# Mutating a nanobody against an Amycolatopsis DUF732 protein

The target is a DUF732 domain-containing protein from Amycolatopsis, and the sequence used here may be just one domain of it. The site combines helical residues with a largely hydrophobic stretch of strand. The binder is a 113-residue nanobody (VHH). All structures and binding effects below come from computation rather than measurement.

Target: MNRTIARATGAAVVLAGLMTLAPSVASAEETRAFLGTTVEKTSASAKRTALQQAYDHASAYGYTQDQCVIIHLYSVKISFVMYRGEAGIHCTK

Starting nanobody: DVQLQASGGGSVQAGGSLRLSCVASQNIFSSFQVGWYRQVPGSQRERVALIYNGDIIYAGSVEGRFTISRDNAKNSIYLQMNNLKPEDSAVYYCRARGSGSYWGQGTQVTVSS

Predicted complex (target, then binder):
Amino acid sequence: MNRTIARATGAAVVLAGLMTLAPSVASAEETRAFLGTTVEKTSASAKRTALQQAYDHASAYGYTQDQCVIIHLYSVKISFVMYRGEAGIHCTK
Amino acid sequence: DVQLQASGGGSVQAGGSLRLSCVASQNIFSSFQVGWYRQVPGSQRERVALIYNGDIIYAGSVEGRFTISRDNAKNSIYLQMNNLKPEDSAVYYCRARGSGSYWGQGTQVTVSS
């Protein structure tokens, strides 16, 4: 009979010994990346709208804005008058 | 550990102004993603204003009325809120994402019509 350890445990490597799997609080962390791509007349607007699109995508999957961080944000001039905005966010719940 | 302390909330009438401050215990506002979020009871915490790599990005609902700023010498960020509306009433939180993710305590902003 193995001793009982009164400690909170997440996922654990199972080792020799009989052990009940305590009801492990397995980390159910769910991490996803979301992207936004838009075309606008200014670099600033392209970045802003691309970022908003990435957040809107994350919201559709149940992430809130406070669960997300920016992994990239930039724009590329694609013509005399147009910019493509690119945004990526990484969200964890 | 790193601590963020937000202040400057209060009650104002619609059309008024408030300035929020957030002070960090360490120099964390100079290097990564920093900004302000807000939460209305019963809703999710939403982004208000961010600074990322020199870019400032506002939520559409506050653009033109709110201004985020940063003073790295004082380990502080600020949110100047002008032409306040009742829908701006919320608890406001500052955030810094550096080697970890850090949140300030909320400061209540109440705008009466």

Numbering is sequential along each chain, with no antibody scheme applied. On the target, K47, R48, L51, Q52, Y55, Q65 and D66 lie in helices, C68 to L73 in a strand, and T64 in a loop.

At the start, the binder's Q33, Y52 and R97 lie against the strand, its D55 and I57 reach target K47 and L51, and much of its framework gathers around target T64 to D66. Each step mutates the parent, meaning the best design so far, and is compared with it. Mutations are always in the binder.

## Step 1: G98→V/S99→P

The CDR3 pair G98→V/S99→P is predicted to be beneficial. Neither position holds a steady contact with the target before or after, so direct contacts do not explain the gain. Valine and proline both restrict the backbone more than the residues they replace, and a less mobile loop may cost less to order on binding. The pair is carried forward, with no way to divide the credit.

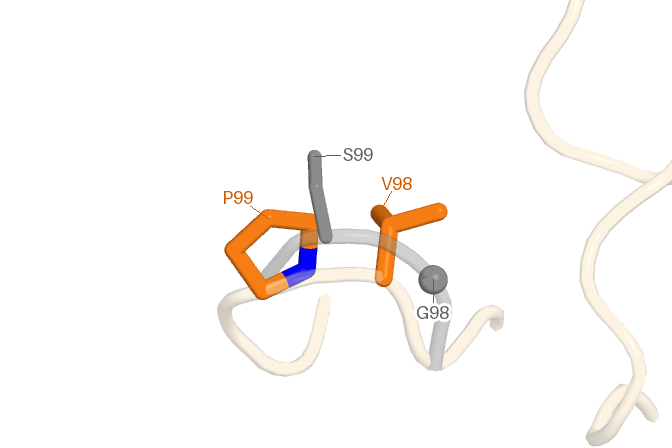
G98→V/S99→P, with old side chains gray and new ones orange; target residues are blue in close-ups, but none is near enough to be drawn here. Each close-up shows one of several predicted models, with close polar atoms joined by dashes; the description keeps to bonds found in a majority of the models.

## Step 2: I57→L

With I57→L in CDR2, predicted affinity is lower. Isoleucine rests against target R48, L51 and L73. Leucine, which branches one carbon farther from the backbone, keeps L51 and L73 but loses R48, while binder L50 settles against target I70. The lost contact may matter in this parent, although the exchange does not clearly account for the result. I57 stays.

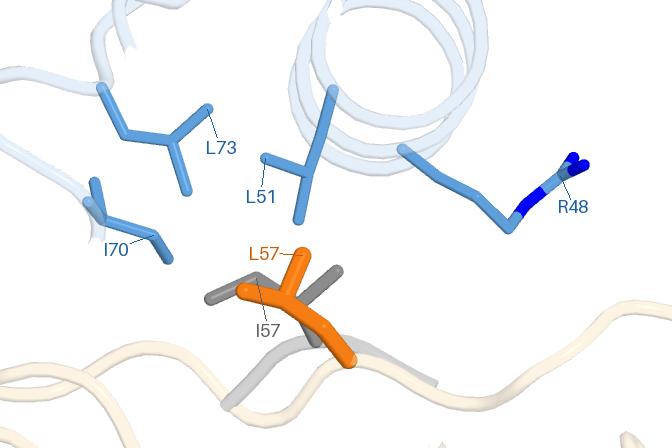
I57→L beside target R48, L51, I70 and L73.

## Step 3: L50→M/D55→E/Y58→F

L50→M/D55→E/Y58→F, all in CDR2, is predicted to be strongly deleterious, and the variant cannot be placed reliably on the target. In the parent, L50 only grazes target I70 and Y58 only grazes target R48, whereas D55 lies against target K47 and forms a salt bridge with it. Glutamate keeps the charge but adds a methylene, which could misplace the carboxylate. That is only one candidate among these changes, and none is kept.

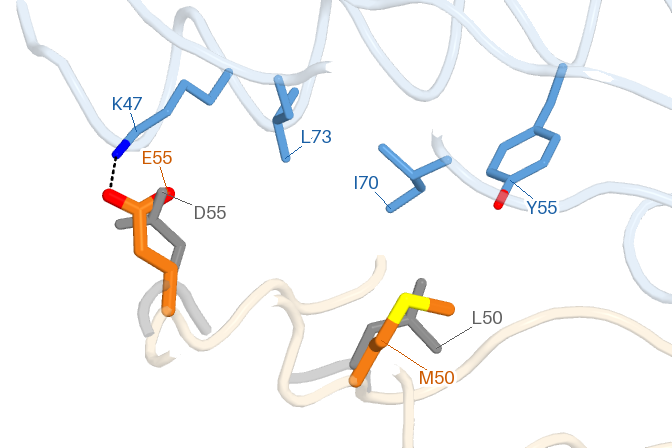
D55→E and L50→M with target K47, Y55, I70 and L73.

## Step 4: Y52→L/D55→W/Y58→T

Predicted affinity is much lower for Y52→L/D55→W/Y58→T, with no dependable binding geometry. The parent's Y52, also in CDR2, covers target I70 and L73 and hydrogen-bonds to the backbone of I71. Leucine offers neither the broad ring nor the hydroxyl, and tryptophan at 55 cannot form the salt bridge to target K47. Either loss could outweigh the change at the marginal Y58. The parent stands.

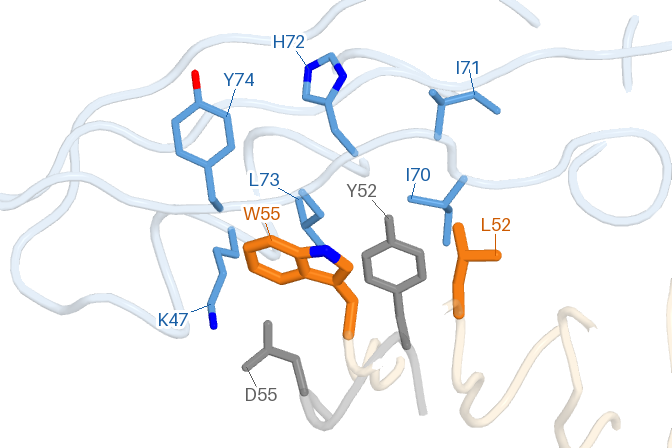
D55→W and Y52→L among target K47, I70, I71, H72, L73 and Y74.

## Step 5: Y52→F/D55→E

Y52→F/D55→E is also predicted to be highly deleterious, leaving the binding mode uncertain. Both substitutions are conservative: one keeps the ring that lies over target I70 and L73, and the other keeps the charge facing K47. However, phenylalanine has no hydroxyl to offer the target's I71 backbone, and glutamate is longer than aspartate. At least one of these positions seems to need a precise fit, so the parent keeps both residues.

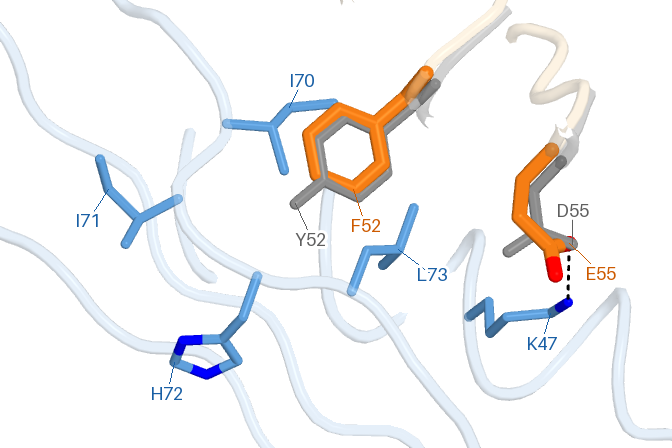
Y52→F/D55→E next to target K47 and I70 through L73.

## Step 6: I57→V/Y58→M/R95→Y

For I57→V/Y58→M/R95→Y, predicted affinity falls far below the parent's, and no trustworthy complex emerges. Valine has less reach than isoleucine toward target R48, L51 and L73, and methionine replaces a ring that only brushes R48. In CDR3, the parent's R95 hydrogen-bonds to the target backbone at D66 and C68. Arginine's guanidinium can donate to several carbonyls at once, which a tyrosine hydroxyl cannot. The causes are not separable, and the variant is dropped.

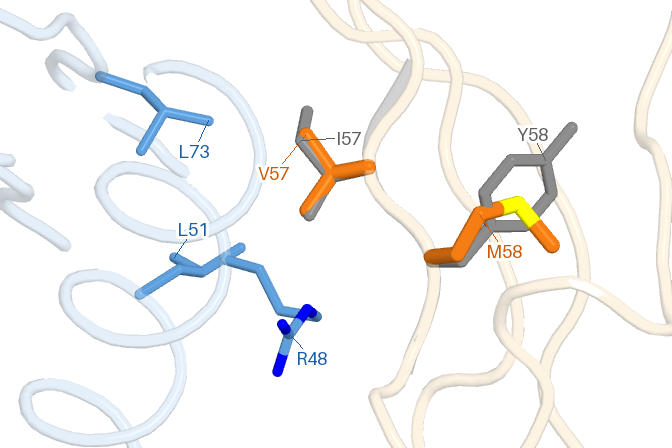
I57→V and Y58→M near target R48, L51 and L73.

## Step 7: L50→Y/D55→N/Y58→W

The combination L50→Y/D55→N/Y58→W is predicted to be very deleterious, and its position on the target is unresolved. Asparagine is about the size of aspartate but has no charge to pair with target K47. Positions 50 and 58, previously in only light contact with target I70 and R48, both become bulkier. Lost charge, crowding or both could be responsible. The parent is unchanged.

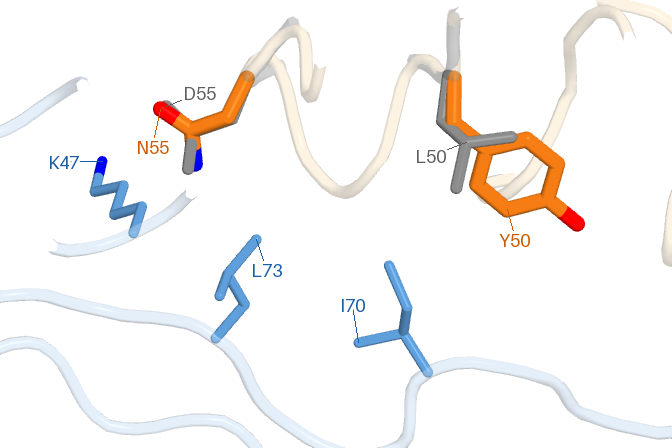
D55→N and L50→Y, laid onto the parent's pose, with target K47, I70 and L73.

## Step 8: L50→Y/R95→D

L50→Y/R95→D gives much lower predicted affinity and no convincing docked arrangement. Aspartate cannot donate the hydrogen bonds that R95 makes to the target's D66 and C68 backbone, and it brings negative charge toward the acidic D66. Tyrosine at 50 might also crowd target I70. Since L50→Y appears in the previous variant too, the blame cannot be assigned to position 95 alone. Both mutations are discarded.

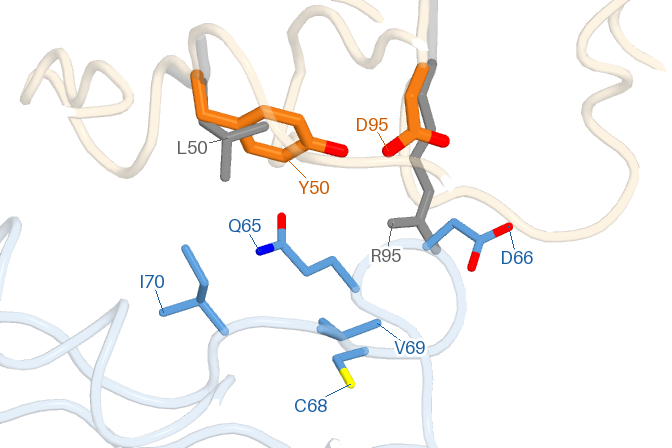
R95→D/L50→Y with target Q65, D66, C68, V69 and I70.

## Step 9: D55→P

On its own, D55→P is predicted to be severely deleterious, with no reliable placement of the binder. This result belongs to position 55 alone. Proline removes the salt bridge to target K47, but it also lacks a backbone NH and may distort the CDR2 turn. Together with the glutamate, tryptophan and asparagine variants, it suggests a need for a short acidic residue, without proving that charge is the deciding feature. D55 remains.

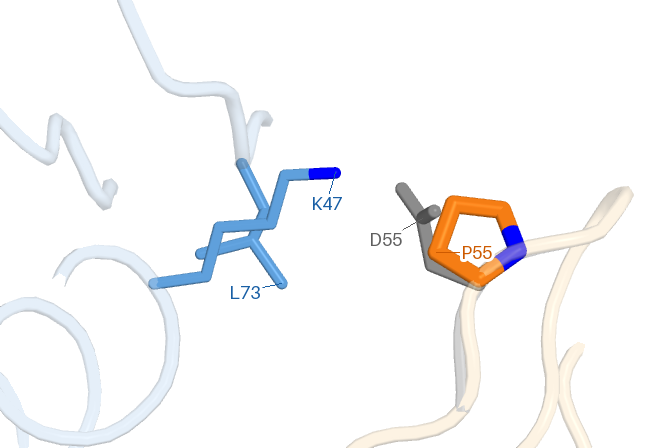
D55→P, superimposed on the parent's pose, beside target K47 and L73.

## Step 10: I57→L/R97→A/S101→N

Predicted affinity is higher with I57→L/R97→A/S101→N. This time leucine at 57 keeps the isoleucine's contacts with target R48, L51 and L73, and binder L50 again closes against target I70. In CDR3, alanine at 97 only skims target V69, where arginine had rested against it, and position 101 makes no lasting contact in either form. Framework R47 loses its hydrogen bond to target Q52 and its packing against Q65.

The contacts do not readily explain a gain. Because I57→L alone is unfavorable in step 2, the CDR3 changes probably contribute, either directly or by altering how the leucine fits. All three mutations enter the parent.

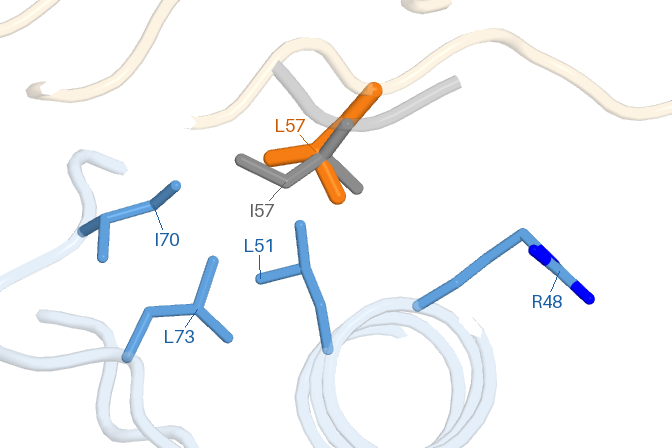
The I57→L mutation of this step, with target R48, L51, I70 and L73.

## Step 11: Q33→P/Y52→F

Q33→P/Y52→F lowers predicted affinity sharply, and the bound geometry becomes indeterminate. Q33, in CDR1, lies against target V69 and I70 and hydrogen-bonds to the I70 backbone. Proline has no side-chain amide for this and may bend the binder's own backbone. Y52 still covers target I70 and L73 in this parent, but no longer shows the bond to I71, so losing that bond cannot explain both variants containing Y52→F. Neither mutation is retained.

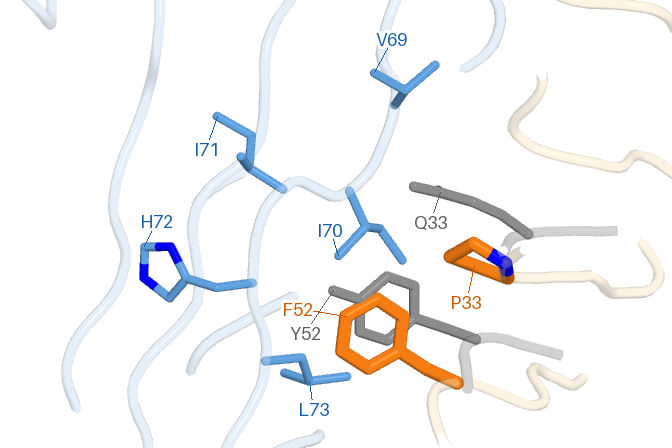
Y52→F and Q33→P along target V69, I70, I71, H72 and L73.

## Step 12: Q33→I/L57→I

The pair Q33→I/L57→I is predicted to be strongly deleterious, and no credible complex results. Position 57, which contacts target R48, L51 and L73, merely returns to a residue that earlier parents accommodate. Suspicion therefore falls more on Q33→I, although it is not tested alone. Isoleucine could suit the nonpolar side chains of target V69 and I70, but it cannot replace glutamine's hydrogen bond to the backbone. Q33 and L57 stay.

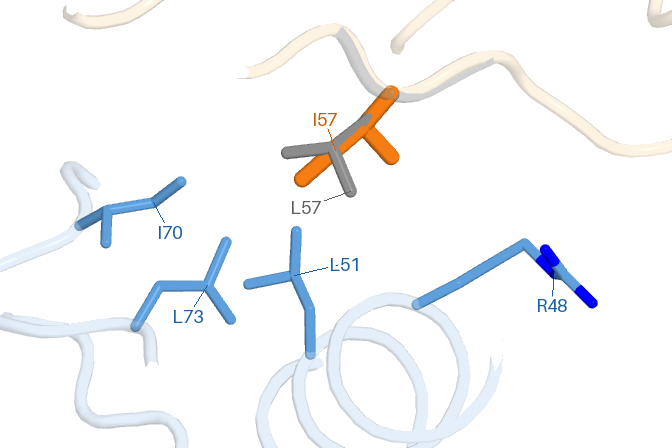
L57→I, overlaid on the parent's pose, with target R48, L51, I70 and L73.

## Step 13: L50→I

L50→I is predicted to be beneficial. Leucine sits against target I70, whereas isoleucine makes only glancing contact with I70 and Y55. Elsewhere, framework R45 gains a salt bridge to target D66, and framework R47 recovers its hydrogen bond to target Q52. The benefit thus seems indirect: the β-branched side chain may let the binder settle so that these polar pairs line up. This variant becomes the parent.

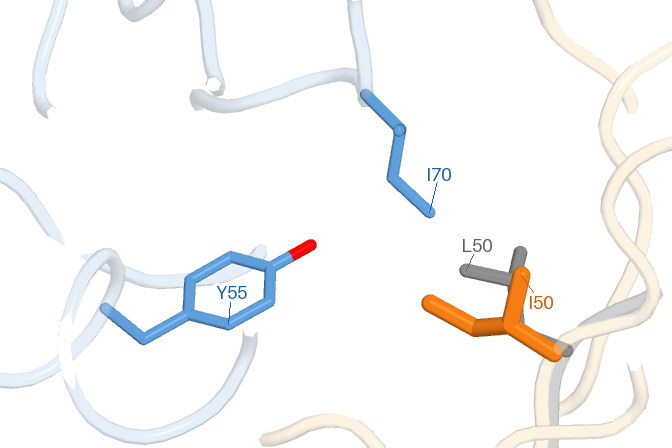
L50→I with target Y55 and I70.

## Step 14: Y52→G/V98→A

With Y52→G/V98→A, predicted affinity is far lower and the binder has no well-defined position. Glycine removes the whole ring that covers target I70 and L73, and may loosen CDR2. V98, which had no steady contact when introduced, now rests against target V69, and alanine shortens its reach. Both changes take nonpolar surface away from the target strand, a plausible reason for the loss. The parent is kept.

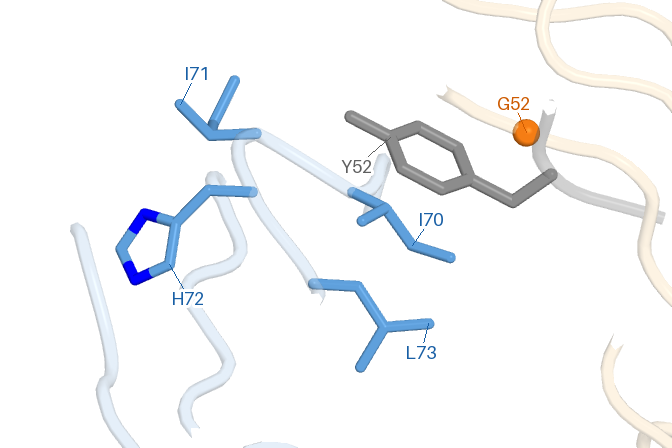
Y52→G beside target I70, I71, H72 and L73.

## Step 15: Q33→W/Y52→I/R95→Y

Q33→W/Y52→I/R95→Y is predicted to be heavily deleterious, again without a reliable bound structure. The mutations replace the side chains that hydrogen-bond to the target backbone, Q33 at I70 and R95 at D66 and C68, as well as the ring over I70 and L73. Large hydrophobic residues appear to be poor substitutes for this arrangement, though their separate effects are unknown. None is carried forward.

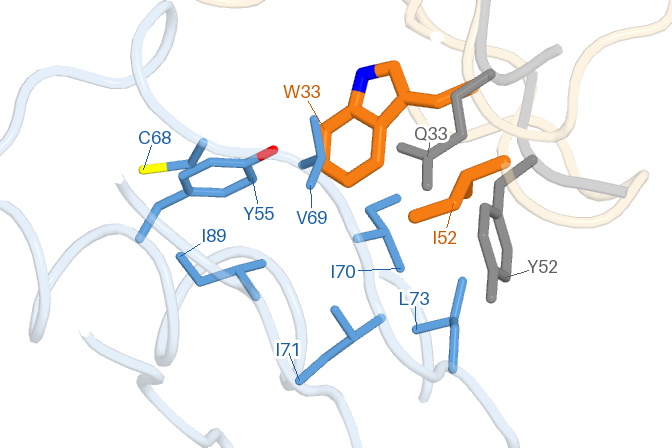
Q33→W and Y52→I, placed on the parent's pose, with target Y55, C68, V69, I70, I71, L73 and I89.

## Step 16: G100→N

G100→N is predicted to be neutral. Neither glycine nor asparagine at this CDR3 position stays in touch with the target. The loop seems to accept a small polar side chain here without gaining from it, and the parent keeps G100.

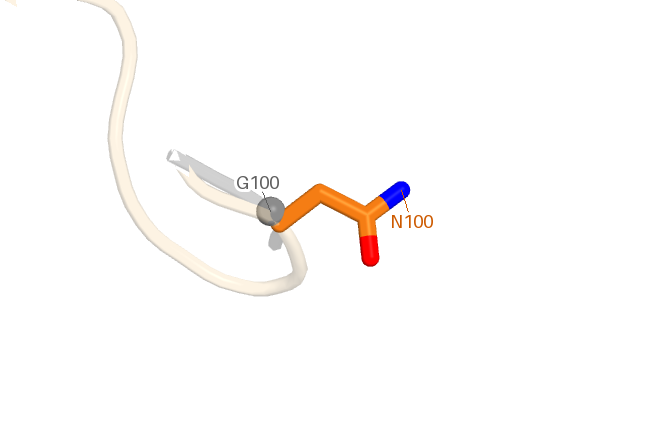
G100→N, with no target residue close enough to be drawn.

## Step 17: N53→K/G54→D

Predicted affinity is about the same for N53→K/G54→D. These CDR2 positions lie between the contacting residues Y52 and D55, yet neither engages the target steadily before or after mutation. The added charges presumably face solvent. The pair is not adopted.

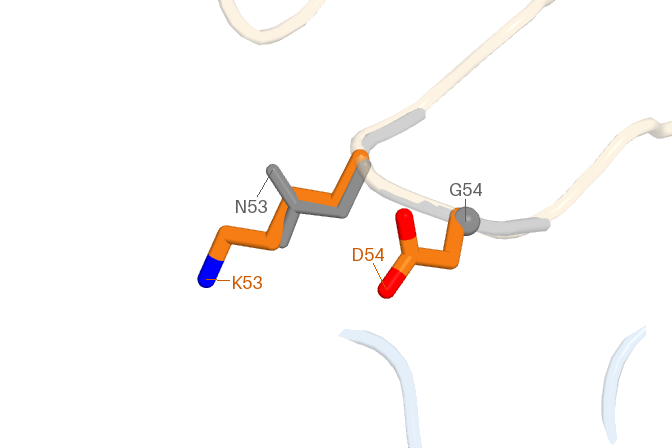
N53→K/G54→D, with no target residue within drawing range.

## Step 18: G54→D

G54→D alone is likewise predicted to be neutral. Like the glycine, the aspartate finds no steady partner on the target. Comparison with step 17 suggests that N53→K also has little effect, and that the pair is not hiding a gain offset by a loss. The parent stays as it is.

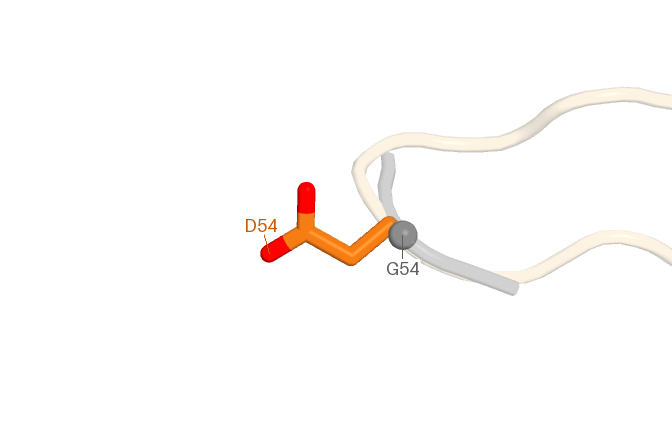
G54→D, with no target residue near enough to show.

## The resulting design

The best design is the one from step 13, carrying L50→I/I57→L/R97→A/G98→V/S99→P/S101→N. Its predicted affinity is much higher than that of the starting nanobody, and its interface is modelled with confidence.

Final nanobody: DVQLQASGGGSVQAGGSLRLSCVASQNIFSSFQVGWYRQVPGSQRERVAIIYNGDILYAGSVEGRFTISRDNAKNSIYLQMNNLKPEDSAVYYCRAAVPGNYWGQGTQVTVSS

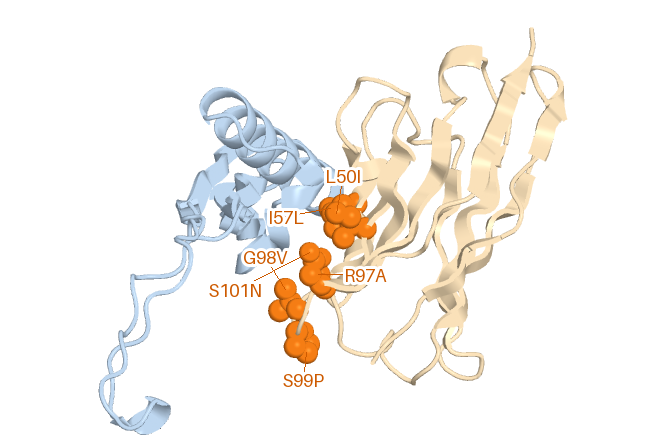
The final complex, with the target pale blue, the binder pale orange and side chains that differ from the start as orange spheres.

## What this target wants from a binder

Along the target strand, the predictions favor hydrogen bonds to the backbone combined with nonpolar cover for the side chains. Binder Q33 supplies an amide for the I70 backbone, and R95 a guanidinium for the backbone of D66 and C68. Y52 lays an aromatic ring over I70 and L73, and V98 meets V69.

Toward the helix, they favor the short acidic D55 opposite target K47, and a branched aliphatic residue at 57 against L51 and L73, with the choice of leucine or isoleucine depending on the other mutations. At 50, isoleucine is preferred to leucine despite its lighter contact.

The framework carries much of the remaining modelled interface, though it is never mutated here. Binder Y37, R45 and W103 surround target D66, with R45 forming a salt bridge. Q44 meets target T64, R47 engages Q52, Y55 and Q65, and E63 pairs with R48.

The predictions argue against proline at 55 and, more broadly, against replacing Q33, Y52, D55 or R95. Every variant that does so fares much worse, even with conservative substitutions, although only D55→P is tested alone. Positions 53, 54 and 100 tolerate the polar changes tried, but offer no predicted gain.